# Mutating an antibody Fv against Ancylostoma UBC9

The target is the SUMO-conjugating enzyme UBC9 from Ancylostoma: MAGIAAGRLAEERKAWRKDHPFGFIAKPVKNPDGTLNLFNWECAIPGKKDTIWEGGLYKIRMLFKDDFPSTPPKCKFEPPLFHPNVYPSGTVCLSLLDENKDWKPSITIKQLLIGIQDLLNNPNPDDPAQAEAYQIFCQNR

The starting heavy and light chains, each numbered sequentially, are: VH: EVQLVQSGGDLVQPGGSLRLSCAVSGFTLSDYIMTWVRQAPGRGLEWVSLIISTVGSVYADSVKGRFTISRDNSKNTLYLQMNSLRVEDTAVYYCARIRSKTRSPRGLLYWGQGTLVTVSS VL: DIQMTQSPSALSASVGDRVTITCQASQDIDIYLNWYQQKPGKAPKLLIYDATNLQTGVPSRFSGGGSGTDFTFTISSLQPEDIATYYCHQTYYQFTTFGQGTKVELK

In silico complex, binder last:
């Protein structure tokens, strides 16, 4: 039986298919039987203009729990990205993705992906996930 | 009324350079994704490049490093600077605008008239 | 890169015939596929966007279908003015690609 999380995720998919920023990818994975797994999304973020990321396409997975949207998705770069706010596992460290900080149930998948795109070139010293990457980023922009 | 008027096509030798222009009217150039598409004689359409205000410039592998897409918003003109030209770059070049303003693209709705670029000895 | 393969490369049909062209993507592109008509010496004309949506001013005899990797384009009753080459075009991500084209001729 579909829960609140599944209903919200179905609405997010419908909205994304109707309108989204060009270059971004966000889609639920398909189960072996061809049905959609709305709790596991394969996404991709294009690099932002006038940054070292420009021209690239960065794959990221969003994993949702049954209590979504009360809790944020876990967002994980695949493969892991060398970035101050990305753990060695690939997991993104961002206050928007923390239920105890800036996460709000009204935040959309579109807003998350745009926010992560911005984070790529604007690392947050208050959310360090890789200290060595942060030091290198600050020294070697 | 939306119009895309192209110029700058010519006959050039291999290794040469050429700049194509696409003067637009009826819309603000920076508000839309702009694209270059080419078509070799008797062949199909091939995407060359596009420019998006938030993502920047994107190129097909066949032209990356040789071609540069740019725009001058004060002149409402899109450019394609083509360097190190090769015989296989011979084509009619079209500029085109996306259907929707800054939203997810829904195809190329407006097209220029095309301009021929010939690269031969 | 996502390759787009059209079938057939060419076809001949009579006025009034139903014409179907297919386009296959090398990977799942959901609904982000467009169809264009091009007549000799002219720029392409957008007919269908996002697989199924008819562009304003395009006759209703044109239609599109499909999603994922397999797409169809249909002219329900071919008219003489529909003699052209037709292209599919994916806009799934920033590296867009066209199919190789399908030439439609009168029999």
């Amino acid at each position: 039986m579909a829960g609140i999380a599944a209903g919200r995720l179905a609405e997010e998919r419908k909205a994304w298919r109707k309108d989204h920023p060009f270059g971004f990818i966000a889609k639920p994975v398909k189960n072996p039987d061809g049905t959609l797994n709305l709790f596991n999304w394969e996404c991709a973020i294009p690099g932002k203009k006038d940054t070292i990321w420009e021209g690239g396409l960065y794959k990221i997975r969003m994993l949702f729990k049954d209590d979504f949207p009360s809790t944020p998705p876990k967002c994980k770069f695949e493969p892991p990205l060398f970035h101050p706010n990305v753990y060695p596992s690939g997991t993104v460290c961002l206050s928007l993705l923390d239920e105890n900080k800036d996460w709000k149930p009204s935040i959309t998948i579109k807003q998350l992906l745009i926010g992560i795109q911005d984070l790529l070139n604007n690392p947050n010293p208050d959310d360090p996930a890789q200290a060595e990457a942060y030091q290198i980023f600050c020294q070697n922009r | 009324e939306v119009q895309l008027v192209q110029s700058g096509g010519d006959l050039v030798q291999p290794g040469g350079s050429l700049r194509l222009s696409c003067a637009v009217s009826g819309f603000t150039l920076s508000d839309y994704i702009m694209t270059w598409v080419r078509q070799a004689p008797g062949r199909g359409l091939e995407w060359v490049s596009l420019i998006i205000s938030t993502v920047g410039s994107v190129y097909a592998d066949s032209v990356k490093g040789r071609f540069t897409i740019s725009r001058d918003n004060s002149k409402n003109t899109l450019y394609l600077q083509m360097n190190s030209l090769r015989v296989e770059d011979t084509a009619v070049y079209y500029c085109a605008r996306i259907r929707s303003k800054t939203r997810s693209p829904r195809g190329l709705l407006y097209w220029g008239q095309g301009t021929l670029v010939t690269v031969s000895s | 890169d996502i390759q787009m393969t059209q079938s057939p490369s060419a076809l001949s049909a009579s006025v009034g015939d139903r014409v179907t062209i297919t386009c296959q993507a090398s990977q799942d592109i959901d609904i982000y596929l467009n169809w264009y008509q091009q007549k000799p010496g002219k720029a392409p004309k957008l007919l269908i966007y996002d697989a199924t949506n008819l562009q304003t001013g395009v006759p209703s005899r044109f239609s599109g279908g499909g999603s994922g990797t397999d797409f169809t384009f249909t002219i329900s009753s071919l008219q003489p003015e529909d003699i052209a080459t037709y292209y599919c075009h994916q806009t799934y991500y920033q590296f867009t690609t066209f199919g190789q084209g399908t030439k439609v001729e009168l029999k």

All structures and effects described here come from computational predictions of the binding interface, not from measurements.

Step 1. Light Q94I replaces a CDR-L3 glutamine that hydrogen bonds to the backbone of target Gly56. The predicted effect is neutral, so the parent sequence, the best design so far, stays as it is. Ile94 gives up that bond and packs against target Phe22 and Gly23, apparently an even trade.

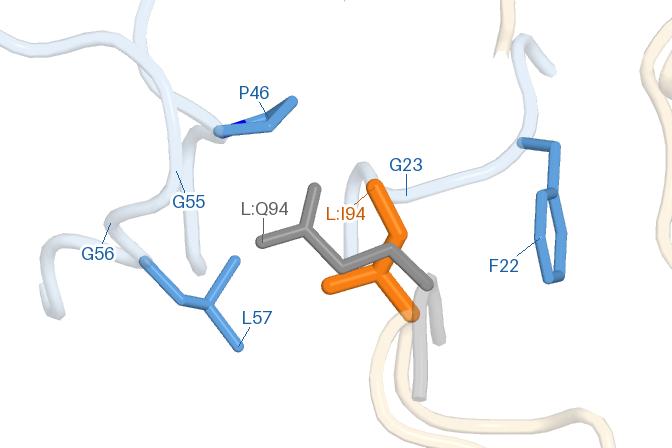
Light Q94I near target Phe22, Gly23 and Gly56, with the old side chain gray, the new one orange and target residues blue. Throughout, dashed lines are the polar contacts of just the one model drawn; some don't hold up in repeat predictions, and the text doesn't count them.

Step 2. Heavy G56R adds a long, positive side chain in CDR-H2, where glycine only grazes target Lys49 and Glu54. The predicted effect is strongly negative, and the mutation is dropped. The complex cannot be modelled with confidence. The loop may lack room for a side chain or need glycine's backbone flexibility.

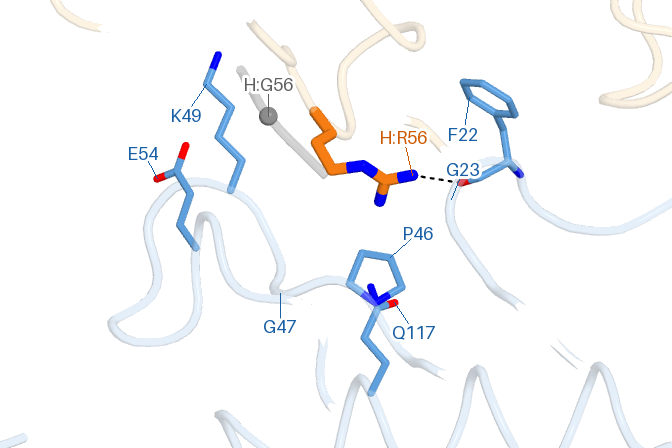
Heavy G56R near target Lys49 and Glu54.

Step 3. Heavy G56E, heavy R103H and light D30Q are combined. Heavy Gly56 skims target Lys49 and Glu54, heavy Arg103 in CDR-H3 brushes Asp19 and His20, and light Asp30 in CDR-L1 forms a salt bridge with Arg17. All are discarded after a strongly negative prediction. No reliable pose emerges. Losing the glycine or the salt bridge could be responsible, but the causes cannot be separated.

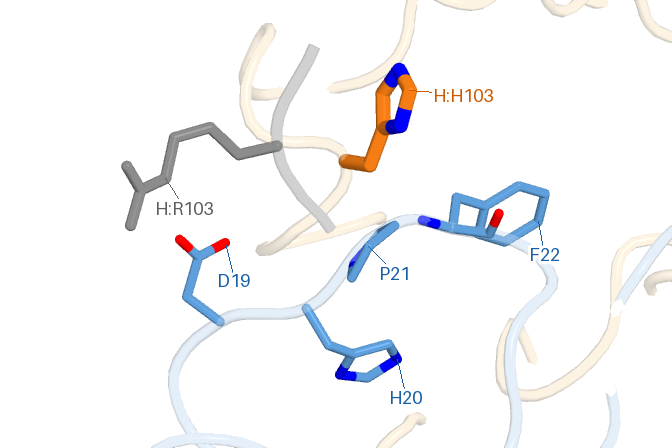
Heavy R103H, laid onto the earlier design's pose, near target Asp19 and His20.

Step 4. Heavy G56H puts a ring at the glycine beside target Lys49 and Glu54. The predicted effect is strongly negative, so Gly56 stays. The binding pose is again uncertain. Similar results with positive, negative and largely neutral side chains suggest a problem of space or backbone shape rather than charge.

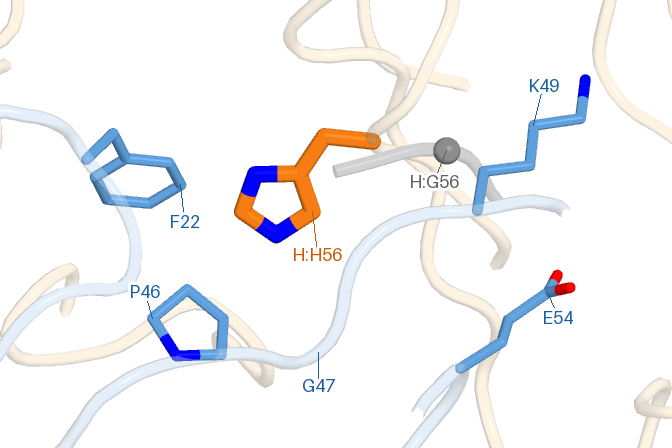
Heavy G56H near target Lys49 and Glu54.

Step 5. Heavy V55I and P105Y are made together. In CDR-H2, Val55 packs on target Pro46 and shares a backbone hydrogen bond with Lys49, while Pro105 in CDR-H3 rests on Phe22. The predicted effect is positive, and both enter the parent sequence. Ile55 and Tyr105 keep the packing partners, though the bond from position 55 is lost. Light Tyr92 gains contact with target Lys27, and heavy Ser104 stops packing on Asp19. Larger side chains may cover the nonpolar surface more fully, but neither can be credited alone.

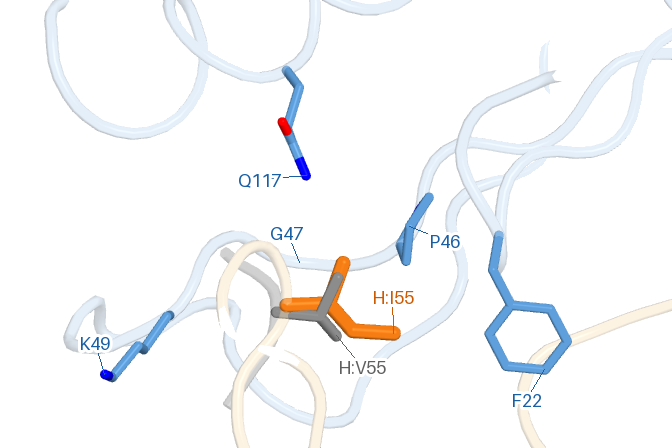
Heavy V55I near target Phe22, Pro46 and Lys49.

Step 6. Heavy S57T adds a methyl group to a CDR-H2 serine whose backbone hydrogen bonds to target Glu54. Little change is predicted, and the parent sequence stands. Thr57 makes only slight contact with Glu54, and light Gln94 loses its bond to target Gly56. The contacts do not explain why these losses cost so little.

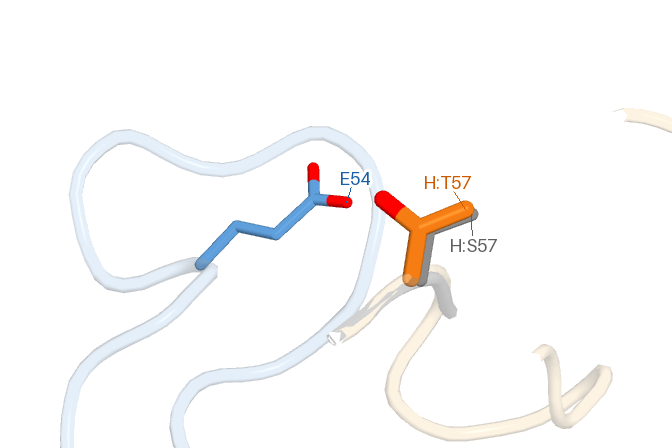
Heavy S57T beside target Glu54.

Step 7. This step combines heavy I52L, heavy S104A and light D28W. Heavy Ile52 packs on target Phe22, heavy Ser104 hydrogen bonds with Asp19 and His20, and light Asp28 meets Lys27 through packing, a backbone hydrogen bond and a salt bridge. The prediction is strongly negative, and none is kept. The antibody has no dependable placement. Removing both a hydroxyl and a paired charge may be costly, though any of the mutations could be responsible.

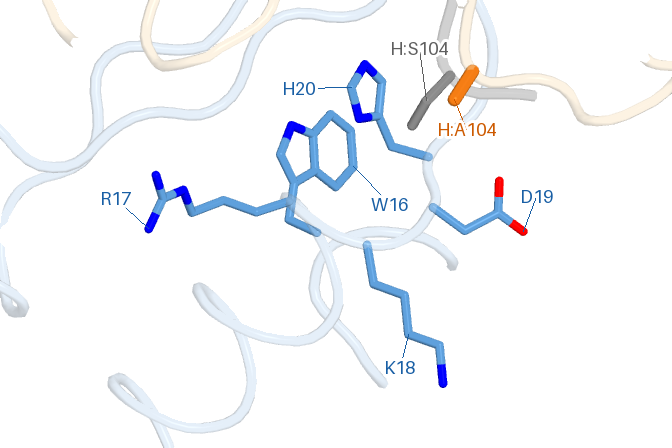
Heavy S104A near target Asp19 and His20.

Step 8. Heavy I33V, heavy S57T and light Y93T come next. Heavy Ile33 in CDR-H1 contacts target Phe22, heavy Ser57 bonds to Glu54, and light Tyr93 in CDR-L3 lies against Ile25 and Leu57. Together they have a positive predicted effect and are carried forward. Val33 and Thr57 preserve those contacts, Thr93 retains only Ile25, and heavy Ser104 loses its backbone-to-backbone bond with His20. Since S57T alone was neutral, the smaller residues at heavy 33 and light 93 may ease the fit, but their shares are unknown.

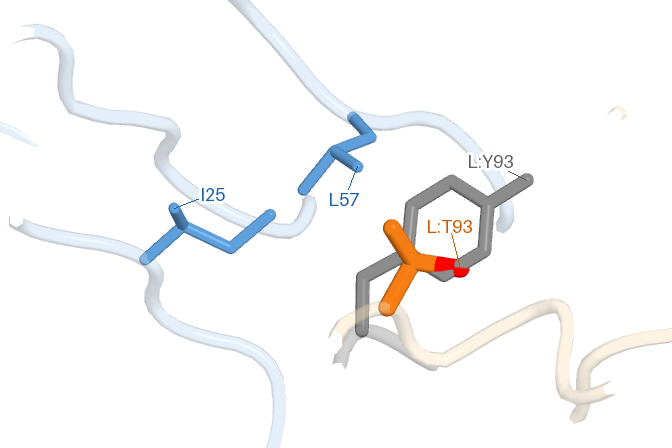
Light Y93T near target Ile25 and Leu57.

Step 9. Heavy V33F swaps the valine touching target Phe22 for an aromatic ring. Here the predicted effect is negative, and Val33 remains. Phe33 still packs on Phe22, but heavy Ile55 no longer does. The extra bulk probably disturbs the neighbors that share this target side chain.

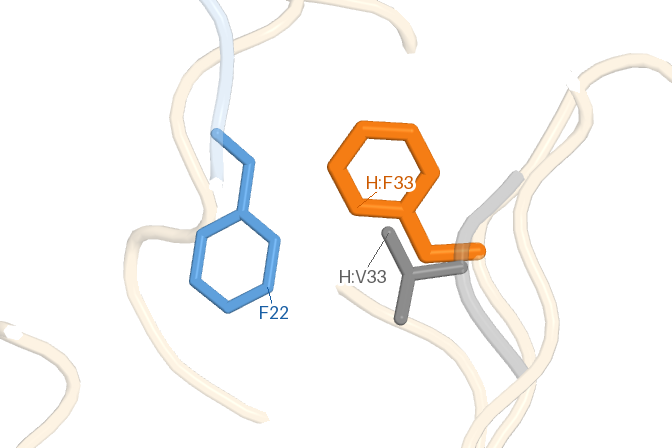
Heavy V33F beside target Phe22.

Step 10. Heavy R103I removes an arginine that now packs against target Asp19 and forms a salt bridge with it, while lying near the like-charged Lys110. The predicted effect is negligible, leaving the parent sequence unchanged. Ile103 makes a backbone hydrogen bond with target Phe22. That bond and relief from repulsion may offset the lost salt bridge.

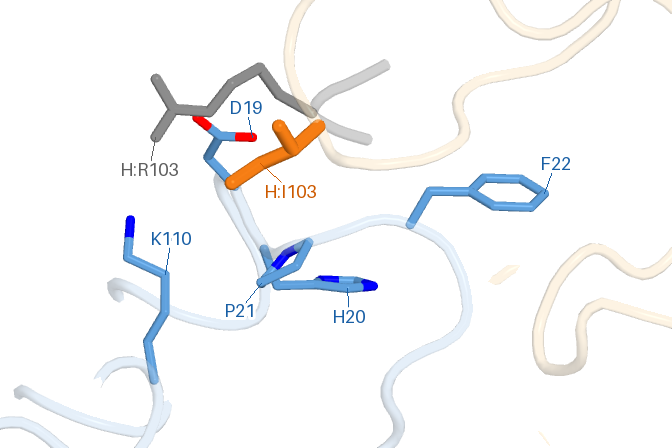
Heavy R103I near target Asp19, Phe22 and Lys110.

Step 11. Light Q94I is tried on the current parent sequence, where Gln94 still bonds to the backbone of target Gly56. The predicted effect is positive, and the mutation is adopted. Ile94 packs on target Phe22 and Gly23, and heavy Ser104 recovers its backbone-to-backbone bond with His20. The same mutation was neutral in step 1, so its value seems to depend on intervening changes, perhaps the smaller neighbor at light 93.

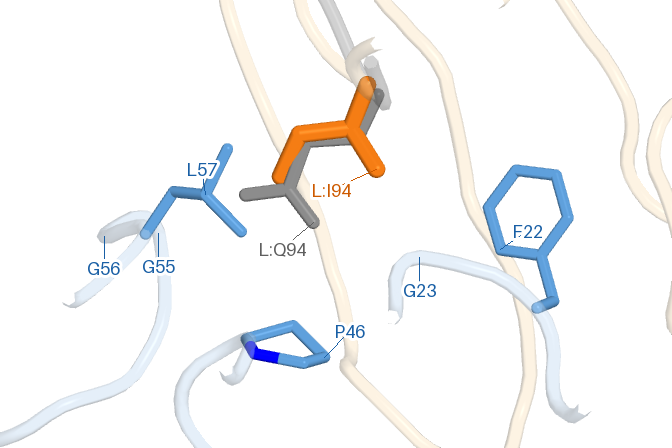
Light Q94I near target Phe22, Gly23 and Leu57.

Step 12. Heavy S53G, heavy R106S and light Y32F are applied together. Heavy Ser53 grazes target Lys49, heavy Arg106 hydrogen bonds to the backbone of Lys18, and light Tyr32 packs on His20. A strongly negative predicted effect rules out the set. Gly53 and Phe32 keep the old contacts, but Ser106 has no lasting partner, and heavy Ser104 loses its backbone-to-backbone bond with His20. Weaker support around CDR-H3 is a possible cause, though no mutation is isolated.

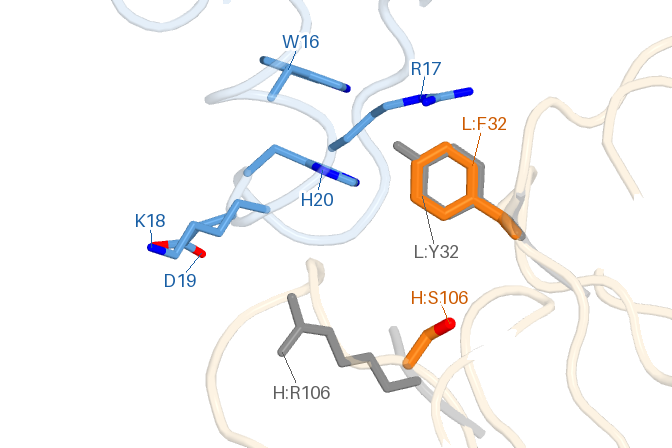
Light Y32F and heavy R106S near target Lys18 and His20.

Step 13. The mutations are heavy V33Y, heavy S104V and light D30L. Heavy Val33 touches target Phe22, and heavy Ser104 hydrogen bonds with Asp19 and His20. Light Asp30 forms salt bridges with Arg13 and Arg17 and packs on Lys27. The predicted effect is strongly negative, and the parent sequence is retained. No trustworthy pose is found. Likely contributors are bulk at heavy 33, as in step 9, and nonpolar replacements that cannot make the side-chain bonds of serine and aspartate.

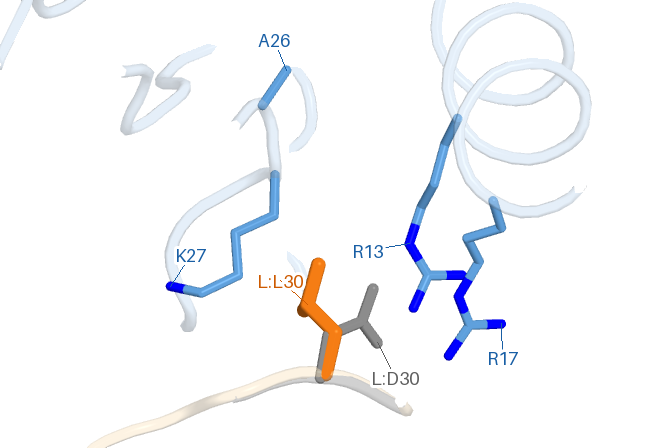
Light D30L, laid onto the earlier design's pose, near target Arg13, Arg17 and Lys27.

Step 14. Heavy I52D places a negative charge in CDR-H2, where isoleucine packs on target Phe22. The prediction is positive, and Asp52 joins the parent sequence. It also packs on Phe22, with no new salt bridge or hydrogen bond to the target, so the contacts leave the gain unexplained.

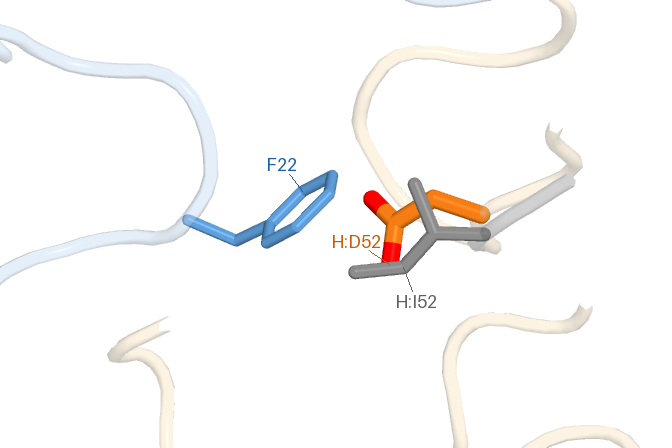
Heavy I52D beside target Phe22.

Step 15. Heavy R106M replaces the arginine bonded to the backbone of target Lys18 with a long, uncharged residue. The predicted effect is neutral, and Arg106 stays. Met106 only brushes Lys18, and heavy Arg103 loses a backbone bond with Phe22, while light Thr93 gains packing on Leu57. The Lys18 bond appears dispensable, so its loss alone is unlikely to explain step 12.

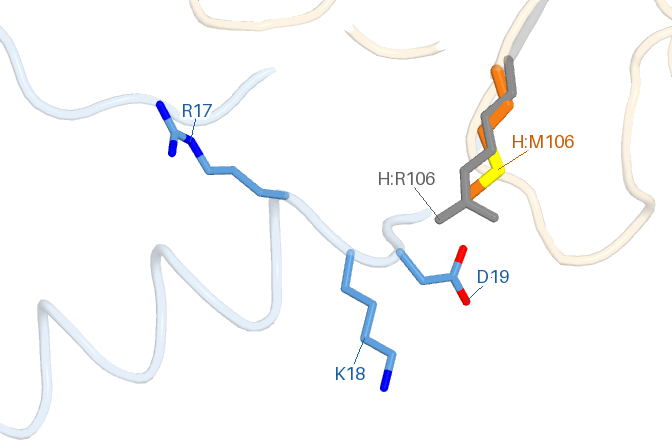
Heavy R106M near target Lys18.

Step 16. Heavy L50F enlarges a CDR-H2 leucine that packs on target Phe22. No appreciable change is predicted, and Leu50 is kept. Phe50 contacts Phe22, but light Ile94 no longer does, suggesting that one contact simply displaces another.

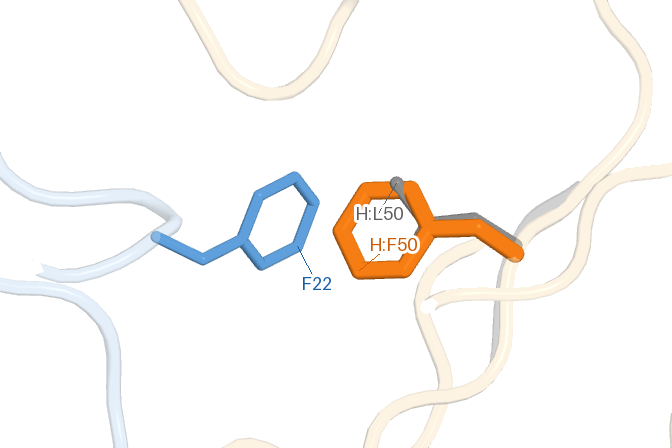
Heavy L50F beside target Phe22.

The best design is the parent sequence from step 14, carrying heavy I33V, I52D, V55I, S57T and P105Y with light Y93T and Q94I. Its interface is confidently modelled, and the predicted effect relative to the start is strongly positive.

Its sequences are: VH: EVQLVQSGGDLVQPGGSLRLSCAVSGFTLSDYVMTWVRQAPGRGLEWVSLIDSTIGTVYADSVKGRFTISRDNSKNTLYLQMNSLRVEDTAVYYCARIRSKTRSYRGLLYWGQGTLVTVSS VL: DIQMTQSPSALSASVGDRVTITCQASQDIDIYLNWYQQKPGKAPKLLIYDATNLQTGVPSRFSGGGSGTDFTFTISSLQPEDIATYYCHQTYTIFTTFGQGTKVELK

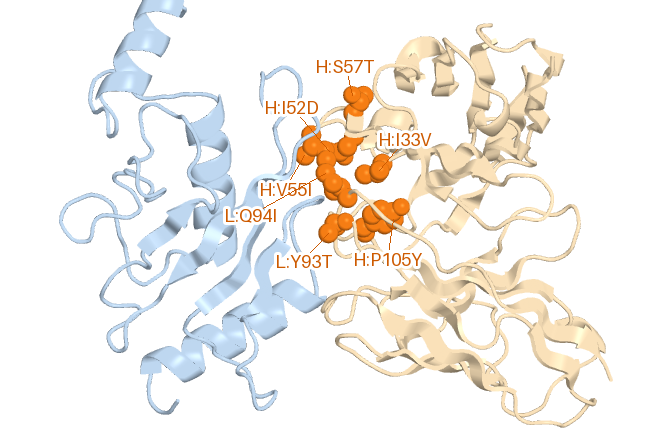
The final complex, with the target pale blue, the binder pale orange and side chains that differ from the start as orange spheres.

The predictions favor a binder that surrounds target Phe22 with a snug, mostly nonpolar set of side chains: heavy Val33, Leu50, Ile55 and Tyr105, and light Ile94. Heavy Asp52 is the unexplained charged exception. More bulk is not reliably helpful, as an aromatic ring is unfavorable at heavy 33 and adds nothing at heavy 50. Nearby, light Tyr92 and Thr93 cover target Ile25, while light Ile94 and Phe95 cover Leu57.

Around this core, the favored designs keep acidic light Asp28 and Asp30 facing target Lys27, Lys30, Arg13 and Arg17. They also keep a small hydroxyl side chain at heavy 104 for Asp19 and His20, and light Tyr32 against His20. These preferences are tentative, since those positions were changed only in combinations. Heavy Thr54 and Thr57 add hydrogen bonds to target Lys49 and Glu54, while heavy 103 and 106 each tolerate a nonpolar replacement. The clearest change to avoid is replacing heavy Gly56, where every substitution tried leaves the predicted pose uncertain.